# Side-chain changes in a minibinder for an Spx/MgsR regulator

The starting design is a 77-residue minibinder modelled with its second and third helices against an Spx/MgsR family transcriptional regulator from Eubacterium cellulosolvens. Every structure and outcome here is a computed prediction, not an experimental finding.

Target (possibly a single domain): MVKVYCDSECSTCRKALNWLDENRIDYTVIDIRENHPDEWTLRRWRKKSGLPLQRFFNTSSRRYREMGLSKKLQGMSEKEMYKLLASDGMLVSRPLVVTDHSVLAGFREAEWMNGEFDYLS

Starting binder: MKKYTREEVIKLYKEILAELEKESDPSPDDKAIESELLFFAKVMDSDDEEDEEFGHRQLRRLINRYARRAEERKKSQ

Structure prediction before any mutation:
Amino acid sequence: MVKVYCDSECSTCRKALNWLDENRIDYTVIDIRENHPDEWTLRRWRKKSGLPLQRFFNTSSRRYREMGLSKKLQGMSEKEMYKLLASDGMLVSRPLVVTDHSVLAGFREAEWMNGEFDYLS
Amino acid sequence: MKKYTREEVIKLYKEILAELEKESDPSPDDKAIESELLFFAKVMDSDDEEDEEFGHRQLRRLINRYARRAEERKKSQ
Repeated sequence: MVKVYCDSECSTCRKALNWLDENRIDYTVIDIRENHPDEWTLRRWRKKSGLPLQRFFNTSSRRYREMGLSKKLQGMSEKEMYKLLASDGMLVSRPLVVTDHSVLAGFREAEWMNGEFDYLS
Repeated sequence: MKKYTREEVIKLYKEILAELEKESDPSPDDKAIESELLFFAKVMDSDDEEDEEFGHRQLRRLINRYARRAEERKKSQ
């Protein structure tokens, strides 16, 4: 089962869902604003993704820019980063794709083309 | 995927929502379908033509998935 955490106002999420439809991948959409991940979930997703934790931040958000996170993350511990992401769903990257085998953060077509998806025939 | 007109999509997603709202003990699957229908109903209700069209396409996808699952349940019985 492919789960896509999305924001209804996010144009990148629309592009990602169109890509999944074009590739005939079946998925379920989860509203990330109503269902943002807690710290335990983020730790599991980060491990499954193999990505640096910085990839889980929504760098295009106003909140991210106002907090100056592009610089502050460089000095922040991962423990602090997990707590920050868990406290504010607006800071969490979207779309987030969670499958049985992997986690993808943000819509990056090259990474998604290499993802393990169950395609509809 | 079955073709539905825009008018059929609007009618069907509302009928599905009404059926799900009557459920006194909804399953996890029922809750997921309801959440997605509501999500894309908001997208469809946009003044932006691209978002409105996208919402209609997504609602059509969900209607087809609902119908497919209903058919699969019949075959498993």

On binder helix 2, E36, F39 and F40 cover a patch around the target's strand residue V29. Helix 3 runs along the target helix bearing R14, L17, N18 and D21 and reaches the loop at D26 and Y27. Each variant changes binder residues in the incumbent, the best design so far, and is compared with it.

## F39→Y + E50→F

F39 rests on the target's C6, D7, S8, V29 and D31, while E50 forms a salt bridge with target R14. Is binding preserved in this variant?

Prediction: No, it is reduced. No reliable pose emerges. Either larger side chain might crowd the interface, but their effects cannot be separated.

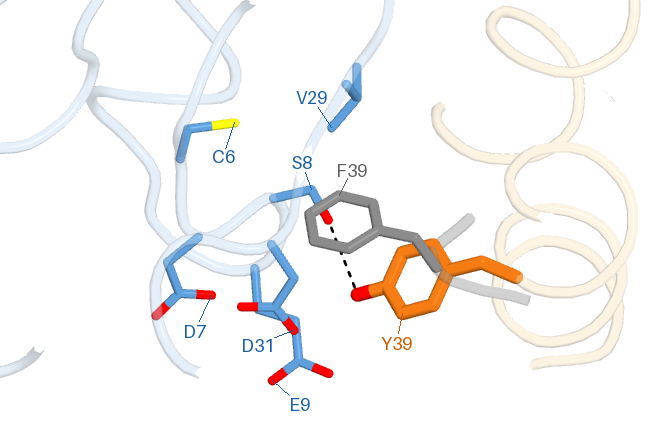
F39→Y near target C6, D7, S8, V29 and D31, with the old side chain gray, the new one orange and target residues blue. These views use one predicted model apiece and draw its polar contacts as dashes; a bond that most other predictions lack is treated as absent in the text.

## E36→A + F40→W

E36 touches target T28 and V29 and hydrogen-bonds to the V29 backbone. F40 contacts target L17 and V29. Is binding preserved, improved or reduced?

Prediction: Greatly reduced. The binder's placement becomes uncertain. Alanine's side chain cannot hydrogen-bond and tryptophan needs more room, so either could be responsible.

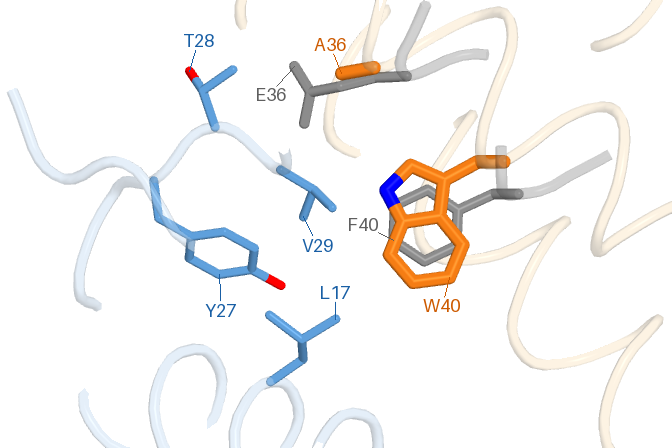
E36→A + F40→W beside target L17, T28 and V29.

## E36→L

Leucine replaces the glutamate that bonds to the target's V29 backbone. In which direction, if any, does binding move?

Prediction: Downward. The complex has no dependable pose. Leucine offers similar bulk without a polar tip, suggesting that the hydrogen bond matters.

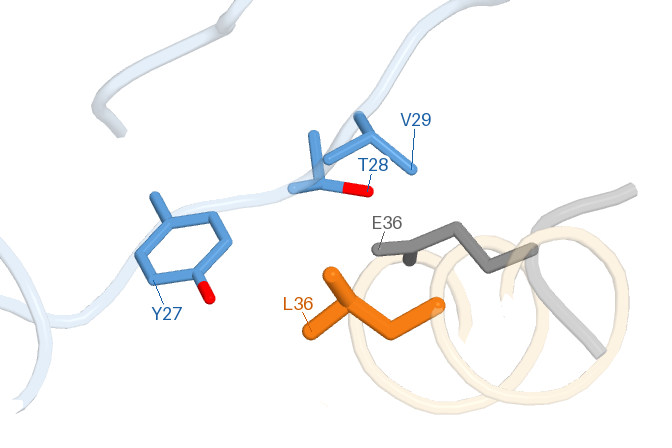
E36→L beside target Y27, T28 and V29.

## R61→M

R61 lies against target Y27, hydrogen-bonding to its backbone and side chain. Is methionine a neutral change for binding?

Prediction: No, it is detrimental. The docking is unresolved. Methionine keeps much of arginine's reach but probably misses its charge and hydrogen-bond donors.

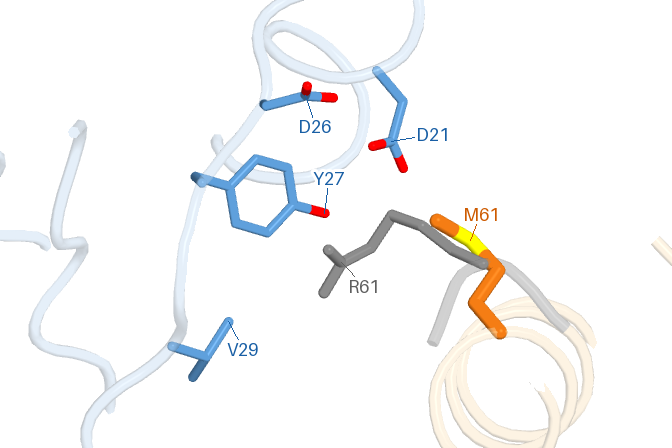
R61→M near target D21, D26 and Y27.

## R61→G

Glycine removes the whole side chain that meets target Y27. Is binding preserved?

Prediction: No, it weakens. No trustworthy arrangement appears. Besides giving up arginine's contacts, glycine may loosen the helix.

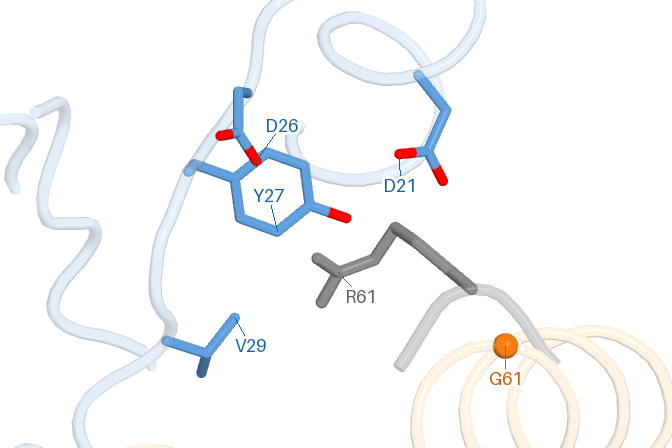
R61→G near target D21, D26 and Y27.

## E36→Y

An aromatic ring replaces the glutamate against target T28 and V29. Is binding preserved, improved or reduced?

Prediction: Sharply reduced. The pose is again uncertain. Tyrosine can hydrogen-bond, but its rigid ring probably puts the hydroxyl in the wrong place for the V29 backbone.

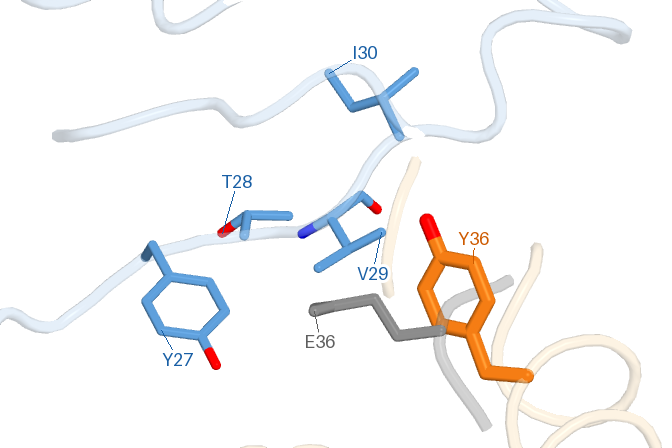
E36→Y, overlaid on the earlier design's pose, near target Y27, T28, V29 and I30.

## R61→Y

Tyrosine takes over from the arginine bonded to target Y27. Which way, if any, does binding shift?

Prediction: Downward. There is no convincing pose to inspect. A ring and hydroxyl apparently cannot replace a flexible, positively charged side chain.

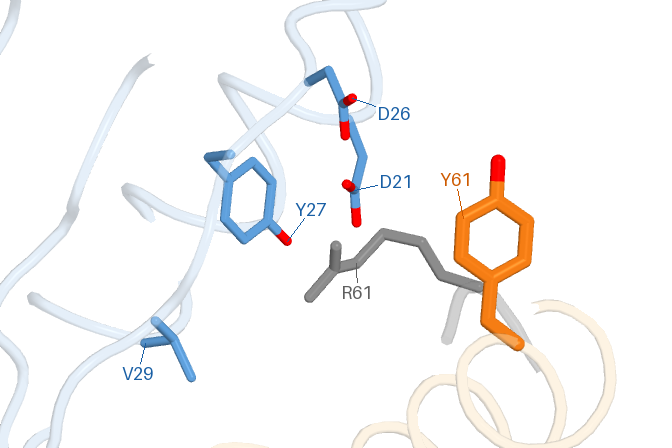
R61→Y near target D21, D26 and Y27.

## Q58→H

Q58 hydrogen-bonds to target D21 and Y27. Is histidine neutral for binding?

Prediction: Yes, about neutral, and the incumbent stays. H58 keeps both bonds, which likely explains the tolerance. Elsewhere, binder V43 and D51 gain contact with target R14, while E50 loses its salt bridge and R61 some of its hold on Y27.

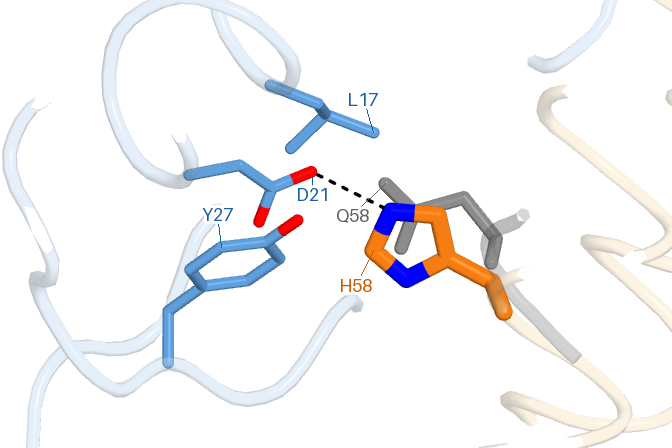
Q58→H beside target L17, D21 and Y27.

## R61→A

Alanine trims the arginine at target Y27 to a methyl group. Is binding preserved?

Prediction: No, it falls, and the placement is unreliable. Because alanine suits helices, the common problem at position 61 seems to be the loss of arginine's chemistry.

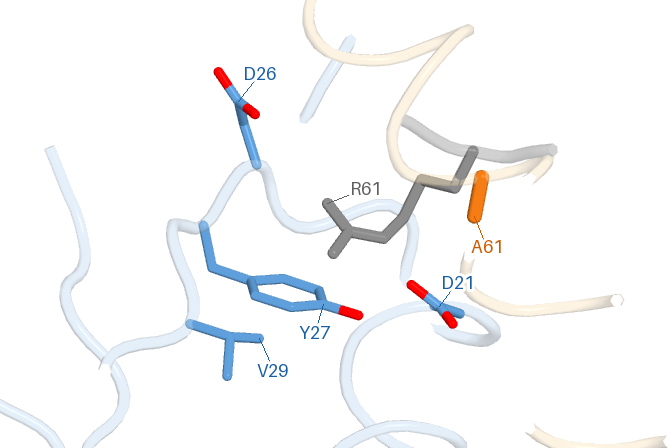
R61→A near target D21, D26 and Y27.

## E50→V

A small, branched hydrophobe replaces the glutamate paired with target R14. Is binding preserved, improved or reduced?

Prediction: Improved, and this variant becomes the incumbent. V50 packs against R14, and binder D47 takes up a salt bridge with it. Binder D51 and R65 lose their bridges to target R14 and D26, respectively. Arginine's long carbon chain may welcome nonpolar contact while another acid meets its charge.

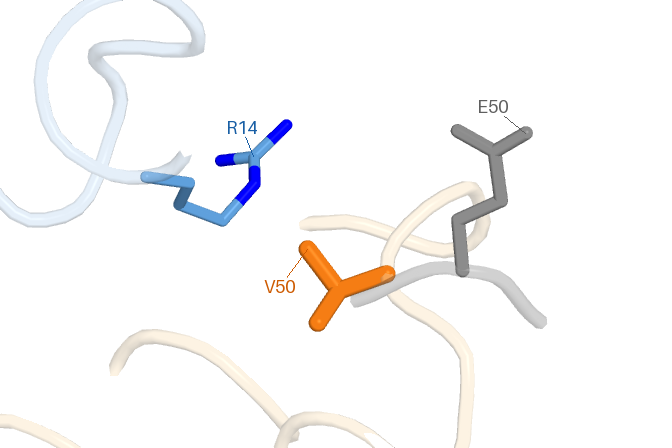
E50→V beside target R14.

## E36→Q + F54→L

E36 holds target T28 and V29, and in this incumbent F54 touches target R14 and N18. In which direction, if any, does binding move?

Prediction: Strongly upward, and both changes carry forward. Q36 retains the packing and backbone hydrogen bond, while L54 also reaches target L17. Binder F39 gains L17 too, and V43 and D51 settle against R14. The K42 bridge to target D31 disappears, as do the D47 and V50 contacts with R14. Leucine may fit more snugly, and glutamine sheds a negative charge near an acidic surface, but neither can be credited alone.

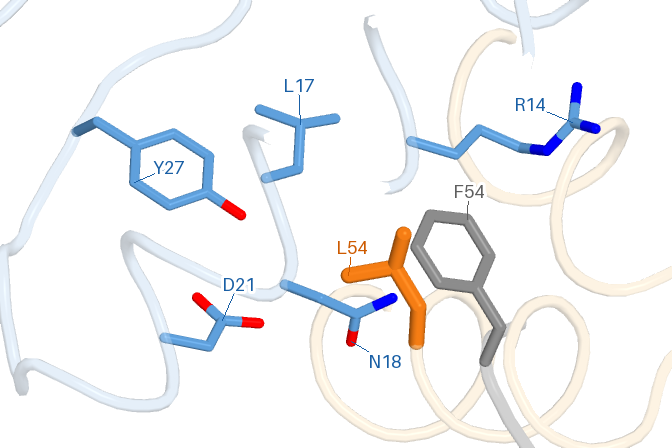
F54→L among target R14, L17, N18, D21 and Y27.

## L54→F + Q58→K

L54 contacts target R14, L17 and N18, and Q58 bonds to target D21 and Y27. Is this pair neutral for binding?

Prediction: No, it is highly detrimental. F54 keeps the same neighbours, and K58 forms a salt bridge with D21 while still bonding to Y27. However, binder F39, V43 and R57 lose packing on target L17, R14 and D21, respectively. Either change could be unsettling the fit.

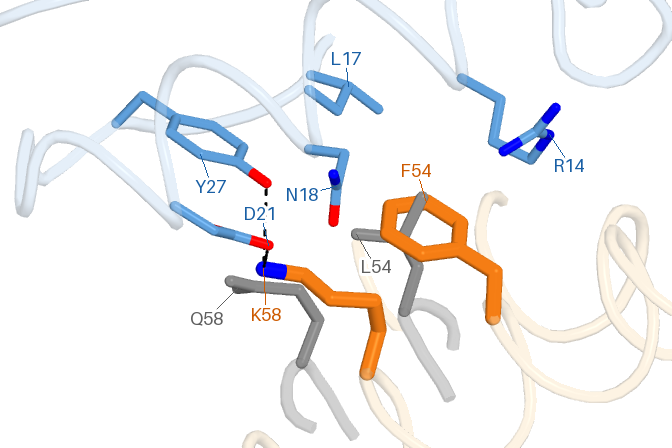
L54→F + Q58→K among target R14, L17, N18, D21 and Y27.

## S46→L

S46, in the loop between binder helices 2 and 3, makes no lasting target contact. Is binding preserved with leucine?

Prediction: Preserved and improved, giving a new incumbent. L46 reaches target R14, probably adding nonpolar cover that serine is too short to supply.

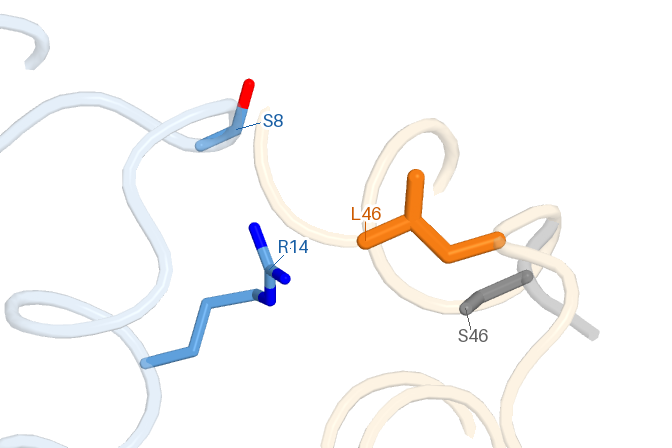
S46→L near target S8 and R14.

## Q58→R

Arginine replaces the glutamine linking target D21 and Y27. Is binding preserved, improved or reduced?

Prediction: Much reduced. R58 forms a salt bridge with D21 and bonds to target N18, but lets go of Y27. Binder F40 loses target L17, and L46 moves from target R14 to E9. The longer side chain may displace the surrounding packing.

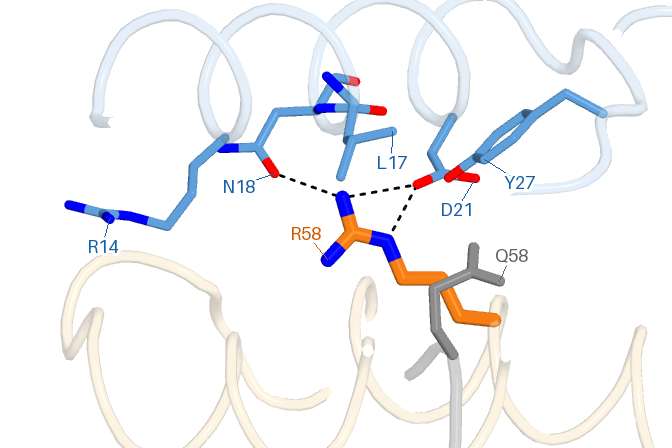
Q58→R among target R14, L17, N18, D21 and Y27.

## Q58→Y

Tyrosine replaces the same glutamine, bonded to target D21 and Y27. Which way, if any, does binding shift?

Prediction: Steeply downward. Y58 leans on Y27 but makes neither hydrogen bond, and a new bridge from binder R61 to D21 does not compensate. The site appears to prefer a compact polar group.

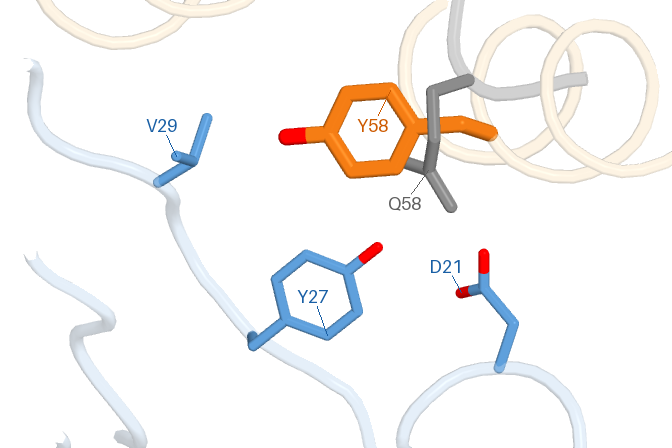
Q58→Y near target D21, Y27 and V29.

## A67→Y

A67, on binder helix 3, has no persistent contact with the target. Is tyrosine neutral for binding?

Prediction: Yes, essentially neutral. Y67 also stays clear of the target, which likely explains the result, and the incumbent keeps alanine.

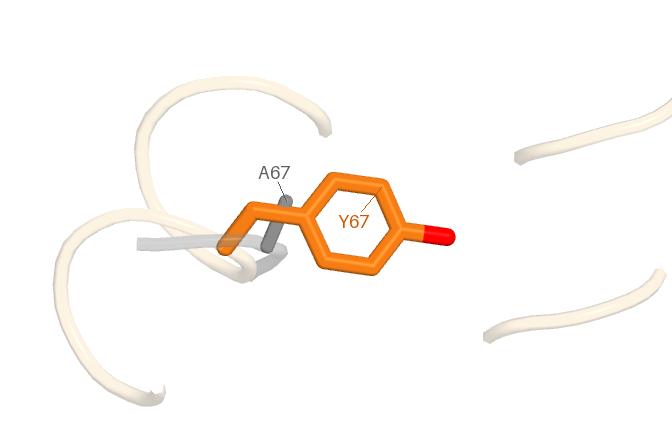
A67→Y, with no target residue near enough to be drawn.

## What the target favors

The best design carries E36→Q + S46→L + E50→V + F54→L. It has a confidently modelled interface and is predicted to bind far better than the start.

Final binder: MKKYTREEVIKLYKEILAELEKESDPSPDDKAIESQLLFFAKVMDLDDEVDEELGHRQLRRLINRYARRAEERKKSQ

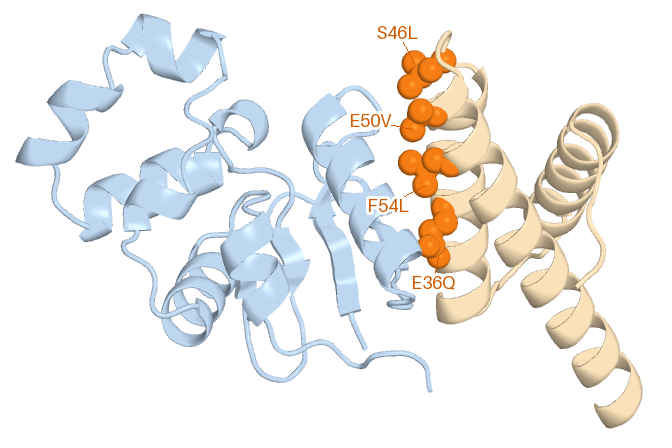
The final complex, with the target pale blue, the binder pale orange and the changed side chains as orange spheres.

The predictions favor a nonpolar centre, with binder F39, F40 and L54 covering target L17 and the two phenylalanines also covering V29. Target R14 suits hydrophobic neighbours, here V43, L46 and L54, alongside an acid, D51. Valine is favored over glutamate at binder position 50, although it no longer touches R14 in the final model.

Around that centre, the predictions favor well-placed polar groups. Binder position 36 suits glutamine or glutamate bonding to the target's V29 backbone. Position 58 suits glutamine, or histidine in the starting background, linking target D21 and Y27. Arginine is favored at 61, where it ends up paired with target D26, while binder R57 engages target N18 and D21.

The predictions argue against leucine or tyrosine at 36, uncharged replacements at 61, and long basic or bulky side chains at 58, even when they add a salt bridge.